Substitutions in a minibinder against dihydrofolate reductase

The target is dihydrofolate reductase from Haloferacaceae.

Target sequence: MTLIAVAAMTEDRIVADASGVPWDHPEDVRQYKRRVADAPVIVGRTTYEGMRPDPPGRRQIVLSRSAPTYPEATATVVDGVEAALAAVDEGETVYVIGGGQVYEAFLPHYDTMVLTVVEDEIEPTAEMRFFPAWDRSAWTLTRTDDSYDGFRIEFWERDESTAD

Starting binder sequence: QSEEEEEELFQAFQFVDGSDLYAMRKVRRARREGDEEALREHRAKLRQRRREGAEKLRALKERLRNPRHRARVQRAVEAFEALQ

The predicted pose of the binder on its target:
């Protein structure tokens, strides 16, 4: 399986504050929804509930330690990282779409990160959620799409190990 | 218990790191622009945020029960103070 993080953040890695996403870039939202449209997505319960009744992706793997029931036939609730990974076939591409705790929990497993970096300057506060810092020596920025106004999209790939 | 502590560590580390990056970017911008008044102001804010970050990490360490978590926080405090 191929695991890809999809996130939007500031230069300081803010992904959300207490009220949600503190910017408005509808072109970014449209492009990420197109990116994930035909694939399973992994998403935290709180984020999933804000996306109902029209969540992105072909199928939603919802992380929750409780066992909520959803009427949507496309949603499956799992209770952790291992259960989420087990719910996806080995040949599939799967996207992680947040929120902040979910991005961190899957960081050891990402093969690729597709990161929108917004130009908005927002001062960090303790109540905010962040995308996890990653080891830049283990990752390569392979492409940047800067054709949008107000943000760019960075494509990061995990380097292959050179230790045999 | 251990998973709840791990989450608390992650949130604290990311906030402290993000806050430092933000403050450093303001300092670097003021330096590039030659704005000496802004540079002095942002350097002072950077020092203040670093002291506050170290204090928050020390307070977190006092609440942690897991000795591995306490050691991780202590190393972060030491690394952060070395930036002074």
């Amino acid at each position: 399986m191929t695991l890809i993080a999809v996130a939007a953040m500031t230069e300081d890695r803010i992904v959300a504050d207490a009220s949600g996403v503190p910017w408005d870039h509808p072109e970014d939202v449209r492009q990420y929804k197109r990116r994930v449209a035909d694939a399973p997505v992994i998403v935290g319960r709180t984020t999933y509930e804000g996306m109902r009744p029209d969540p992105p992706g072909r199928r939603q793997i919802v992380l929750s330690r409780s066992a909520p029931t959803y009427p949507e036939a496309t949603a499956t609730v799992v209770d952790g990282v291992e259960a989420a990974l087990a719910a996806v076939d080995e040949g599939e591409t799967v996207y992680v779409i947040g929120g902040g705790q979910v991005y961190e929990a899957f960081l050891p497993h990402y093969d690729t990160m597709v990161l929108t970096v917004v130009e908005d300057e927002i001062e960090p506060t303790a109540e905010m959620r962040f995308f996890p810092a990653w080891d830049r020596s283990a990752w390569t920025l392979t492409r940047t799409d800067d054709s949008y106004d107000g943000f760019r999209i960075e494509f990061w790939e995990r380097d292959e190990s050179t230790a045999d | 218990q251990s998973e709840e502590e791990e989450e608390e560590l992650f949130q604290a580390f990311q906030f402290v790191d993000g806050s430092d990056l933000y403050a450093m970017r303001k300092v670097r911008r003021a330096r590039r622009e030659g704005d000496e008044e802004a540079l002095r102001e942002h350097r002072a804010k950077l020092r203040q945020r670093r002291r506050e970050g170290a204090e928050k990490l020390r307070a977190l360490k006092e609440r942690l029960r897991n000795p591995r978590h306490r050691a991780r926080v202590q190393r972060a405090v030491e690394a952060f103070e070395a930036l002074q």

All structures here are predicted, and all outcomes are computed from their interfaces rather than measured.

The first candidate makes the substitution Q14M in the binder's first helix. Q14 lies against target F130 and hydrogen bonds to target R13 and the backbone of A133. The modelled interaction gets much weaker, so the starting design remains the incumbent, the best design so far. The variant has no reliable placement on the target, but methionine's long, nonpolar side chain may suit this partly polar site poorly.

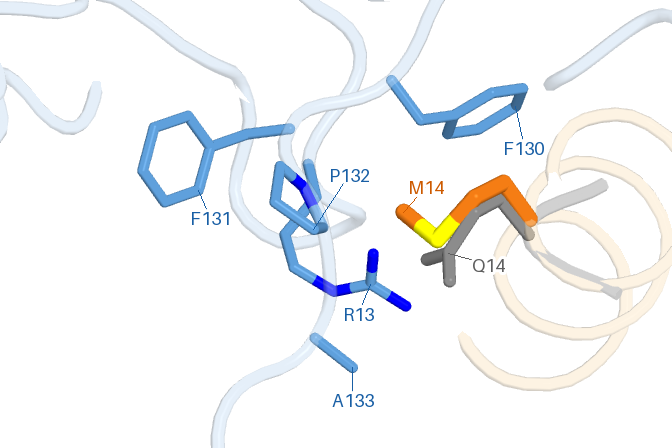
Q14M overlaid on the incumbent's pose near target R13, F130 and A133, with the old side chain gray, the new one orange and target residues blue. Dashes in these pictures mark polar contacts in a single prediction; a bond that most other predictions lack is treated as absent in the text.

The next candidate combines E7R, F10M and Y22M. Binder E7 hydrogen bonds to target Q101, F10 rests on target E104 and P132, and Y22 covers target D12 and I122 through P124, with a backbone hydrogen bond to D12. Together the substitutions greatly weaken the modelled interaction. The new contacts are uncertain; losing both aromatic rings is a plausible cause, though no substitution is isolated.

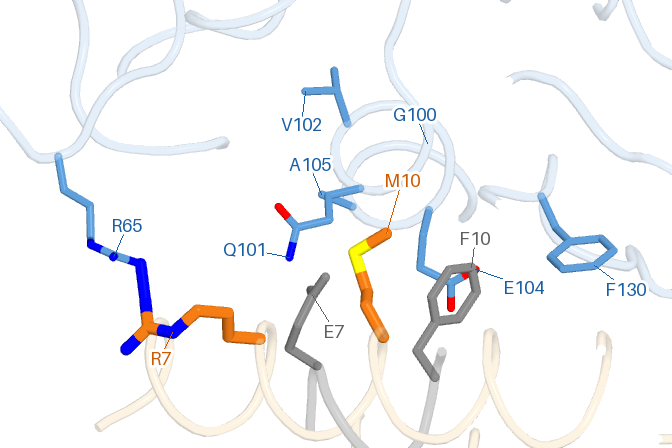
F10M and E7R, with target R65, Q101, E104 and F130.

D17S shortens a first-helix residue that forms a salt bridge with target R13. The modelled interaction gets weaker. No dependable pose emerges, but serine has no charge to offer the arginine, which suggests that the salt bridge is useful.

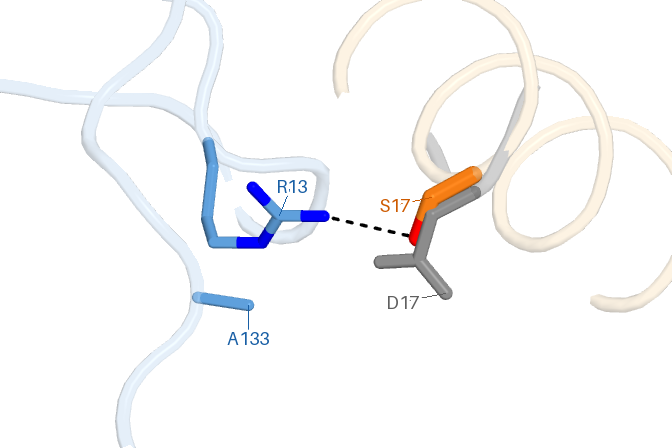
D17S beside target R13 and A133.

Y22R and R49H alter binder residues that both touch target E123: Y22 as it lies across that loop and D12, and R49 through a salt bridge from the second helix. The result is a far weaker modelled interaction, with no trustworthy geometry. Arginine lacks tyrosine's ring, and histidine is short and mostly uncharged, so either could loosen the hold on this loop.

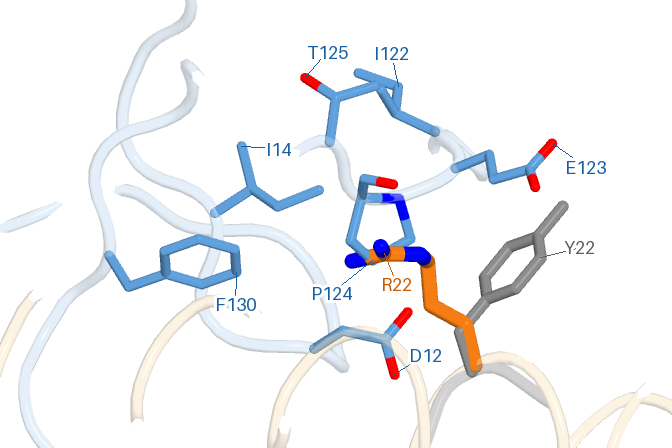
Y22R overlaid on the incumbent's pose, with target D12, I122, E123 and P124.

Another candidate pairs F15A with R25T. Binder F15 sits against target T125, A126 and F130, while R25 touches target E11 and forms a salt bridge with D12. The modelled interaction weakens sharply, and the binder's position becomes uncertain. The loss of nonpolar surface, of a charge pair, or of both may be responsible.

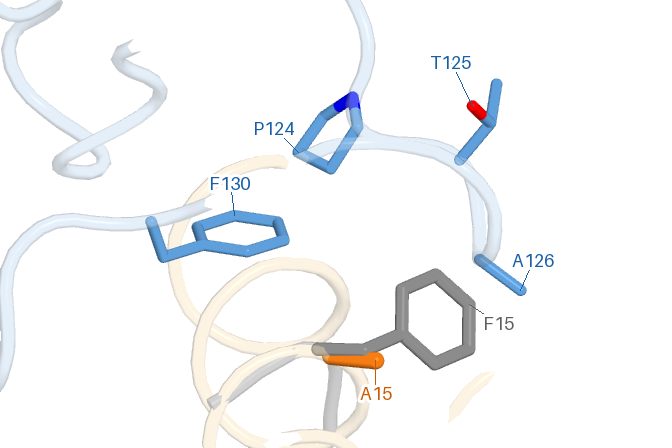
F15A overlaid on the incumbent's pose, with target P124, T125, A126 and F130.

Y22N replaces the ring lying over target D12 and I122 through P124, and R29K changes a salt bridge partner of target E121. With this pair, the modelled interaction is much weaker. Contacts cannot be assigned, but lysine keeps the positive charge, making the lost ring the likelier cause.

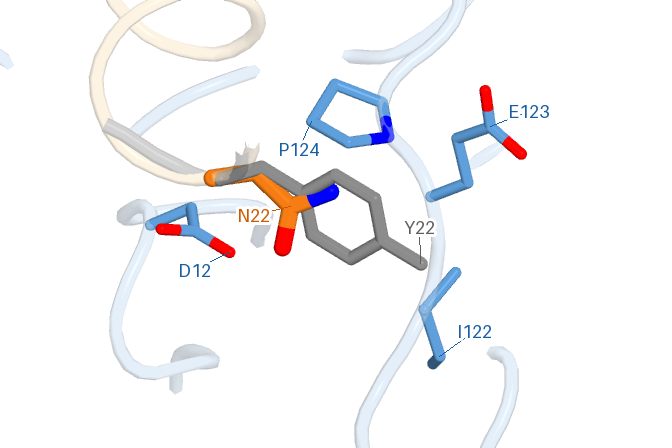
Y22N overlaid on the incumbent's pose, with target D12, I122, E123 and P124.

G18R adds a side chain in the first helix, where glycine only grazes target D12, R13, P124 and F130. The modelled interaction becomes far weaker. Without a credible pose the reason is an inference: arginine is probably too large for the space between helix and target.

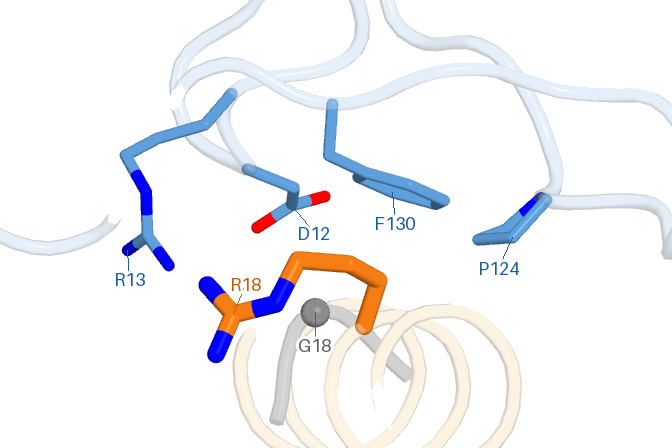
G18R among target D12, R13, P124 and F130.

F15Y and D17H come together, changing the binder ring beside target T125, A126 and F130 and the acid paired with target R13. A much weaker modelled interaction follows, with the new contacts unresolved. Loss of the salt bridge would agree with D17S, although the tyrosine may also contribute.

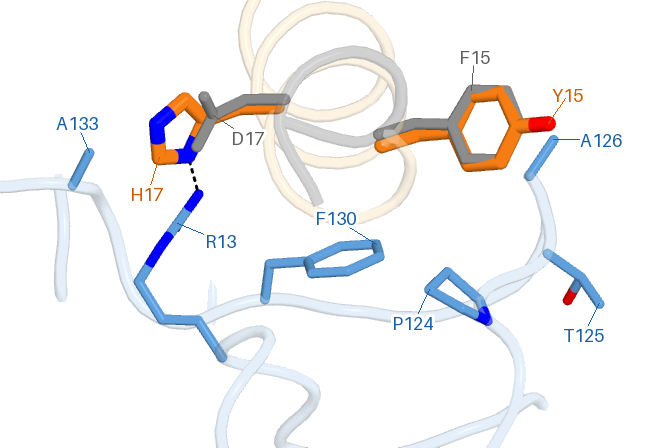
F15Y and D17H, with target R13, T125, A126 and F130.

E3W, Q11W and R49F each introduce an aromatic side chain. Binder E3 and R49 form salt bridges with target R65 and E123 respectively, while Q11 brushes target Q101, M128 and R129. The modelled interaction weakens, and no placement is convincing. The added rings apparently fail to make up for the polar groups they replace.

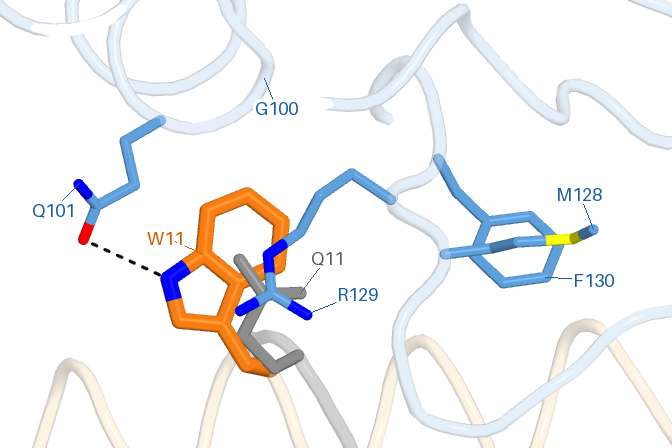
Q11W near target Q101, M128, R129 and F130.

F10Y adds a hydroxyl to the ring resting on target E104 and P132, and R25T removes the arginine beside target E11 and D12. This candidate has a weaker modelled interaction and an uncertain pose. R25T has now appeared in two setbacks, which hints that its salt bridge matters, but neither tests it alone.

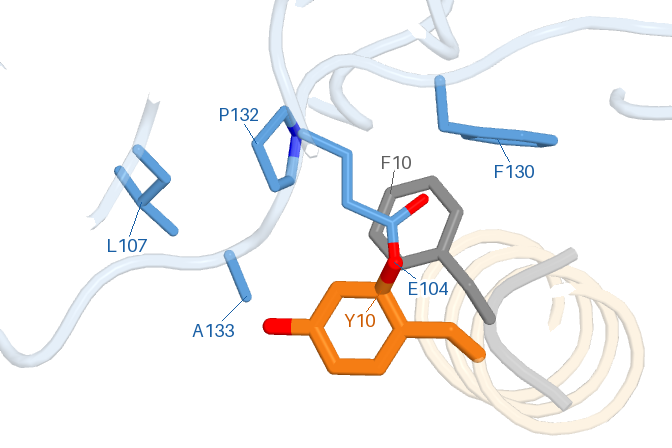
F10Y near target E104, F130 and P132.

E3P, Q14D and R25A all fall in the first helix. Binder E3 pairs with target R65, Q14 hydrogen bonds to target R13 and A133, and R25 pairs with target D12. The modelled interaction gets far weaker, leaving the starting design as incumbent. No reliable structure separates the causes, which could include lost salt bridges and the poor fit of proline and aspartate within helices.

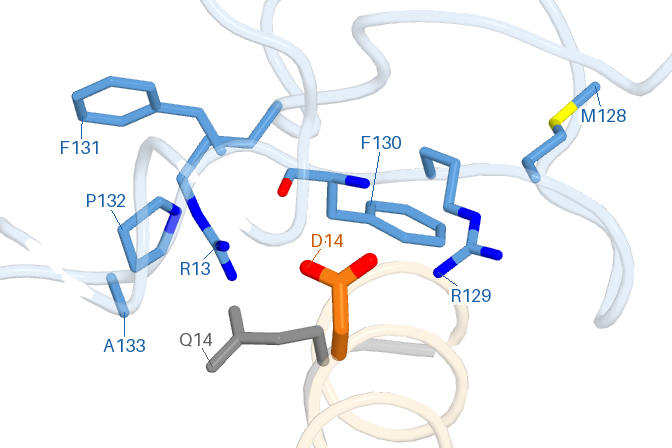
Q14D overlaid on the incumbent's pose, with target R13, F130 and A133.

G18A adds a methyl group to the binder glycine that lies just within reach of target D12, R13, P124 and F130. The modelled interaction gets stronger, and this candidate becomes the incumbent. A18 nestles against target D12, P124 and F130. It probably fills a small gap that cannot hold arginine, and alanine may also steady the helix. A position that rejects a large side chain can still benefit from a small one.

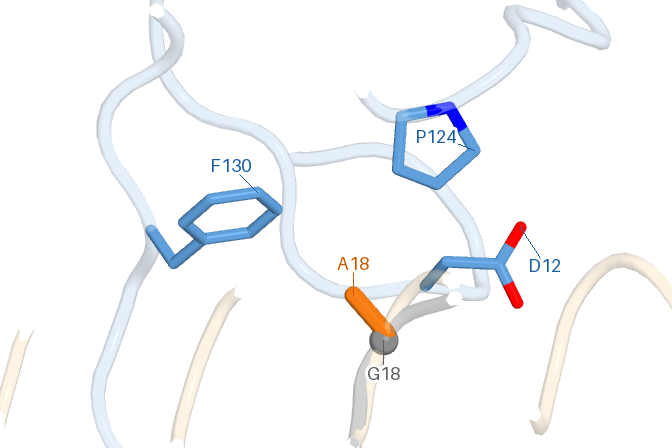
G18A with target D12, P124 and F130.

On this background come E7K and F15Y. Binder E7 leans on target Q101, and F15 on target P124, T125, A126 and F130. The modelled interaction is essentially unchanged, and neither substitution is kept. Y15 retains the same partners, while K7 lies near the like charge of target R65. Unless opposing effects cancel, tyrosine seems tolerated, which points toward D17H as the main problem in the earlier pairing.

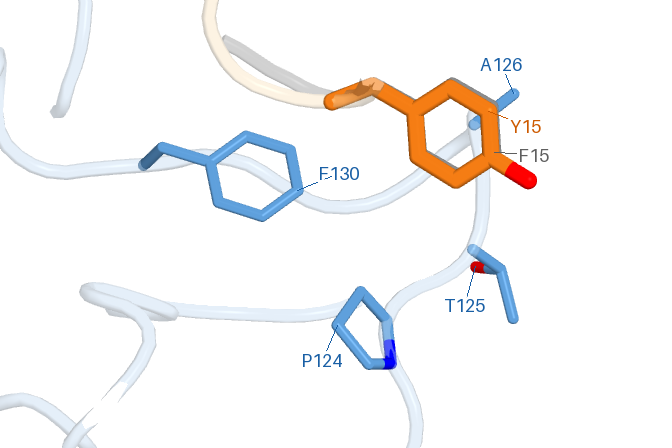
F15Y against target P124, T125, A126 and F130.

The next candidate carries L21Q, Y22W and R72E. Binder L21 skims target D12 and R13, while Y22 contacts target D12, E123 and P124 and has a backbone hydrogen bond to D12. R72, in the third helix, has no lasting target contact. The modelled interaction strengthens, and all three substitutions pass into the incumbent. W22 lacks the hydrogen bond but extends the packing to target I122; Q21 only brushes target D12, and E72 stays out of the interface. The broader ring is the likeliest source of the gain, though its effect is not isolated.

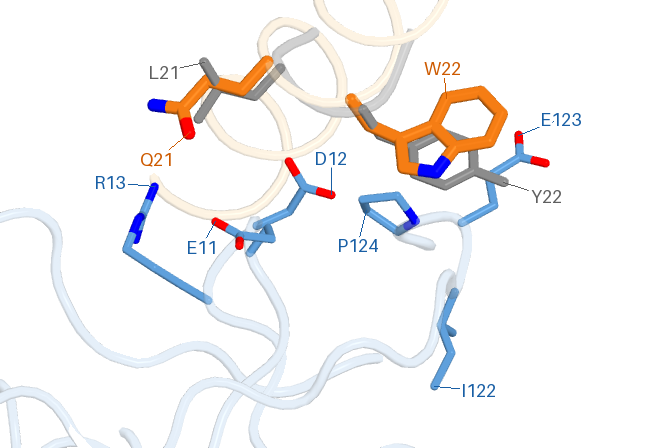
Y22W and L21Q, with target D12, R13, I122, E123 and P124.

H69Y changes a third-helix residue that makes no consistent contact with the target. The strength of the modelled interaction stays about the same, and the incumbent stands. Y69 finds no partner either, as might be expected away from the interface. Binder R49 loses its packing against target E123, with no evident cost.

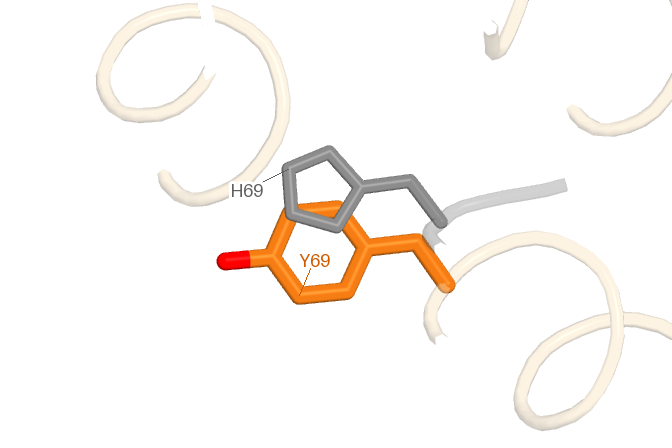
H69Y on the binder, with no target residue close enough to draw.

S19Y enlarges a first-helix residue that has only glancing contact with target P124. The modelled interaction comes out weaker, even though Y19 now lies against target E123 and P124. These contacts do not explain the loss, and they show that touching more of the target need not improve a design.

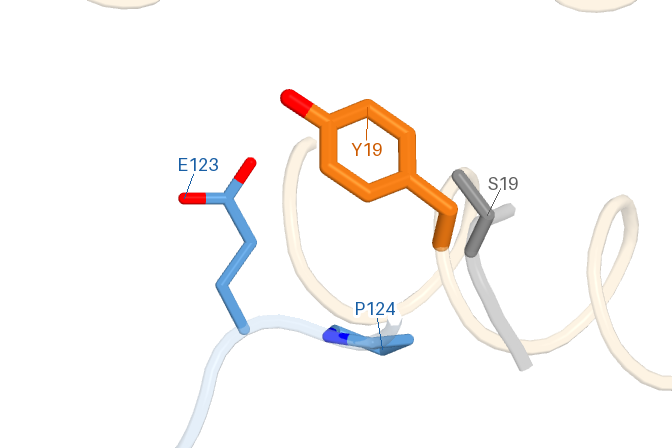
S19Y beside target E123 and P124.

W22H puts a smaller, more polar ring where the binder's tryptophan spans target D12, I122, E123 and P124. This weakens the modelled interaction, so W22 stays. H22 makes backbone and side-chain hydrogen bonds to target D12 and still touches E123 and P124, but no longer reaches I122. Broad aromatic coverage appears to count for more than hydrogen bonding here, consistent with the candidates that carried methionine, arginine or asparagine at this position.

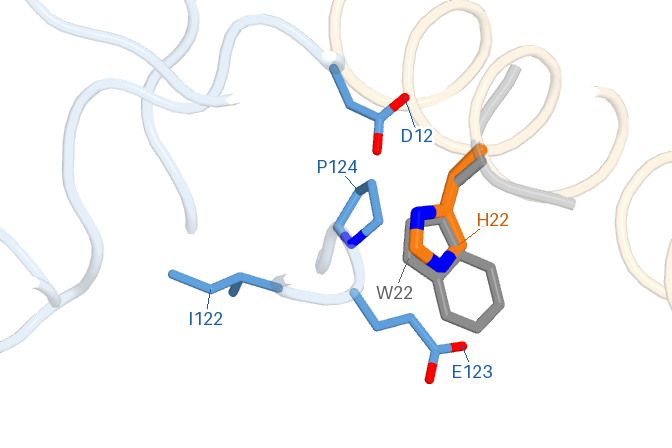
W22H with target D12, I122, E123 and P124.

E7A and Q14S both shorten first-helix side chains. Binder E7 rests against target Q101, while Q14 touches target F130 and hydrogen bonds to R13 and the backbone of A133. The modelled interaction grows stronger, and the pair is carried forward. A7 hardly reaches target Q101, and S14 keeps the F130 contact without the hydrogen bonds. Nearby, binder F10 gains contact with target Q101, and binder Q11 now hydrogen bonds to the target backbone at A126 and M128. Smaller side chains may let the helix settle more favorably, though neither substitution can take the credit alone. The hydrogen bonds of Q14 are dispensable in this background, so the earlier setback with methionine may reflect its nonpolar bulk more than their loss.

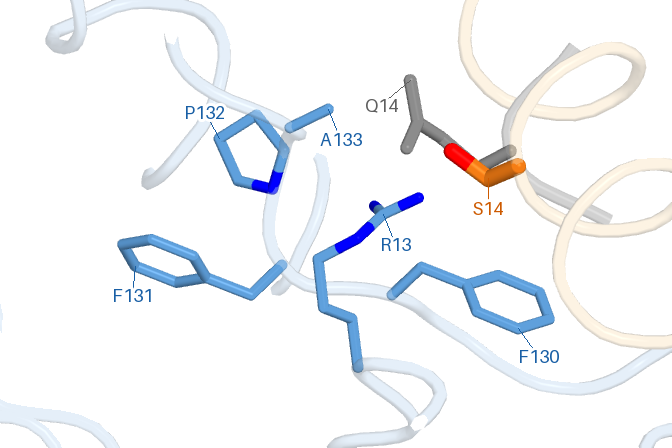
Q14S near target R13, F130 and A133.

This candidate is the best overall. It carries E7A, Q14S, G18A, L21Q, Y22W and R72E, its interface is predicted with confidence, and its modelled interaction is much stronger than that of the starting design.

Final binder sequence: QSEEEEAELFQAFSFVDASDQWAMRKVRRARREGDEEALREHRAKLRQRRREGAEKLRALKERLRNPRHRAEVQRAVEAFEALQ

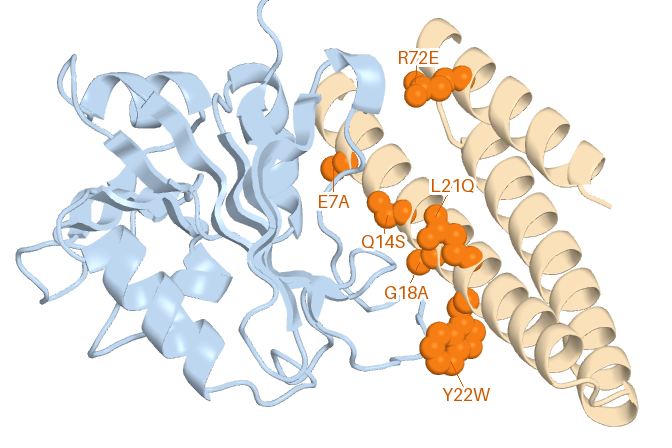
The whole final complex, with the target pale blue, the binder pale orange and the side chains that differ from the start as orange spheres.

The predictions favor a helix that lays nonpolar side chains along the target's loops. Binder F10 meets target G100, Q101, E104, F131 and P132, and F15 covers target P124 through A126 and F130, where tyrosine also seems acceptable. Binder position 18 does best with alanine, facing target P124 and F130, and position 22 with a broad aromatic ring such as tryptophan, over target E121 through P124. Small residues at binder positions 7 and 14 are favored as a pair, with Q11 between them bonding to the target backbone.

Around this core, the predictions favor complementary charges: binder E3 with target R65, D17 with target R13, R25 with target D12, K26 and R29 with target E121, and R49 with target E123. Of these, only D17 is tested alone. They argue against removing that acid, shrinking the ring at binder position 22, placing methionine at 14, or adding bulky side chains at 18 or 19.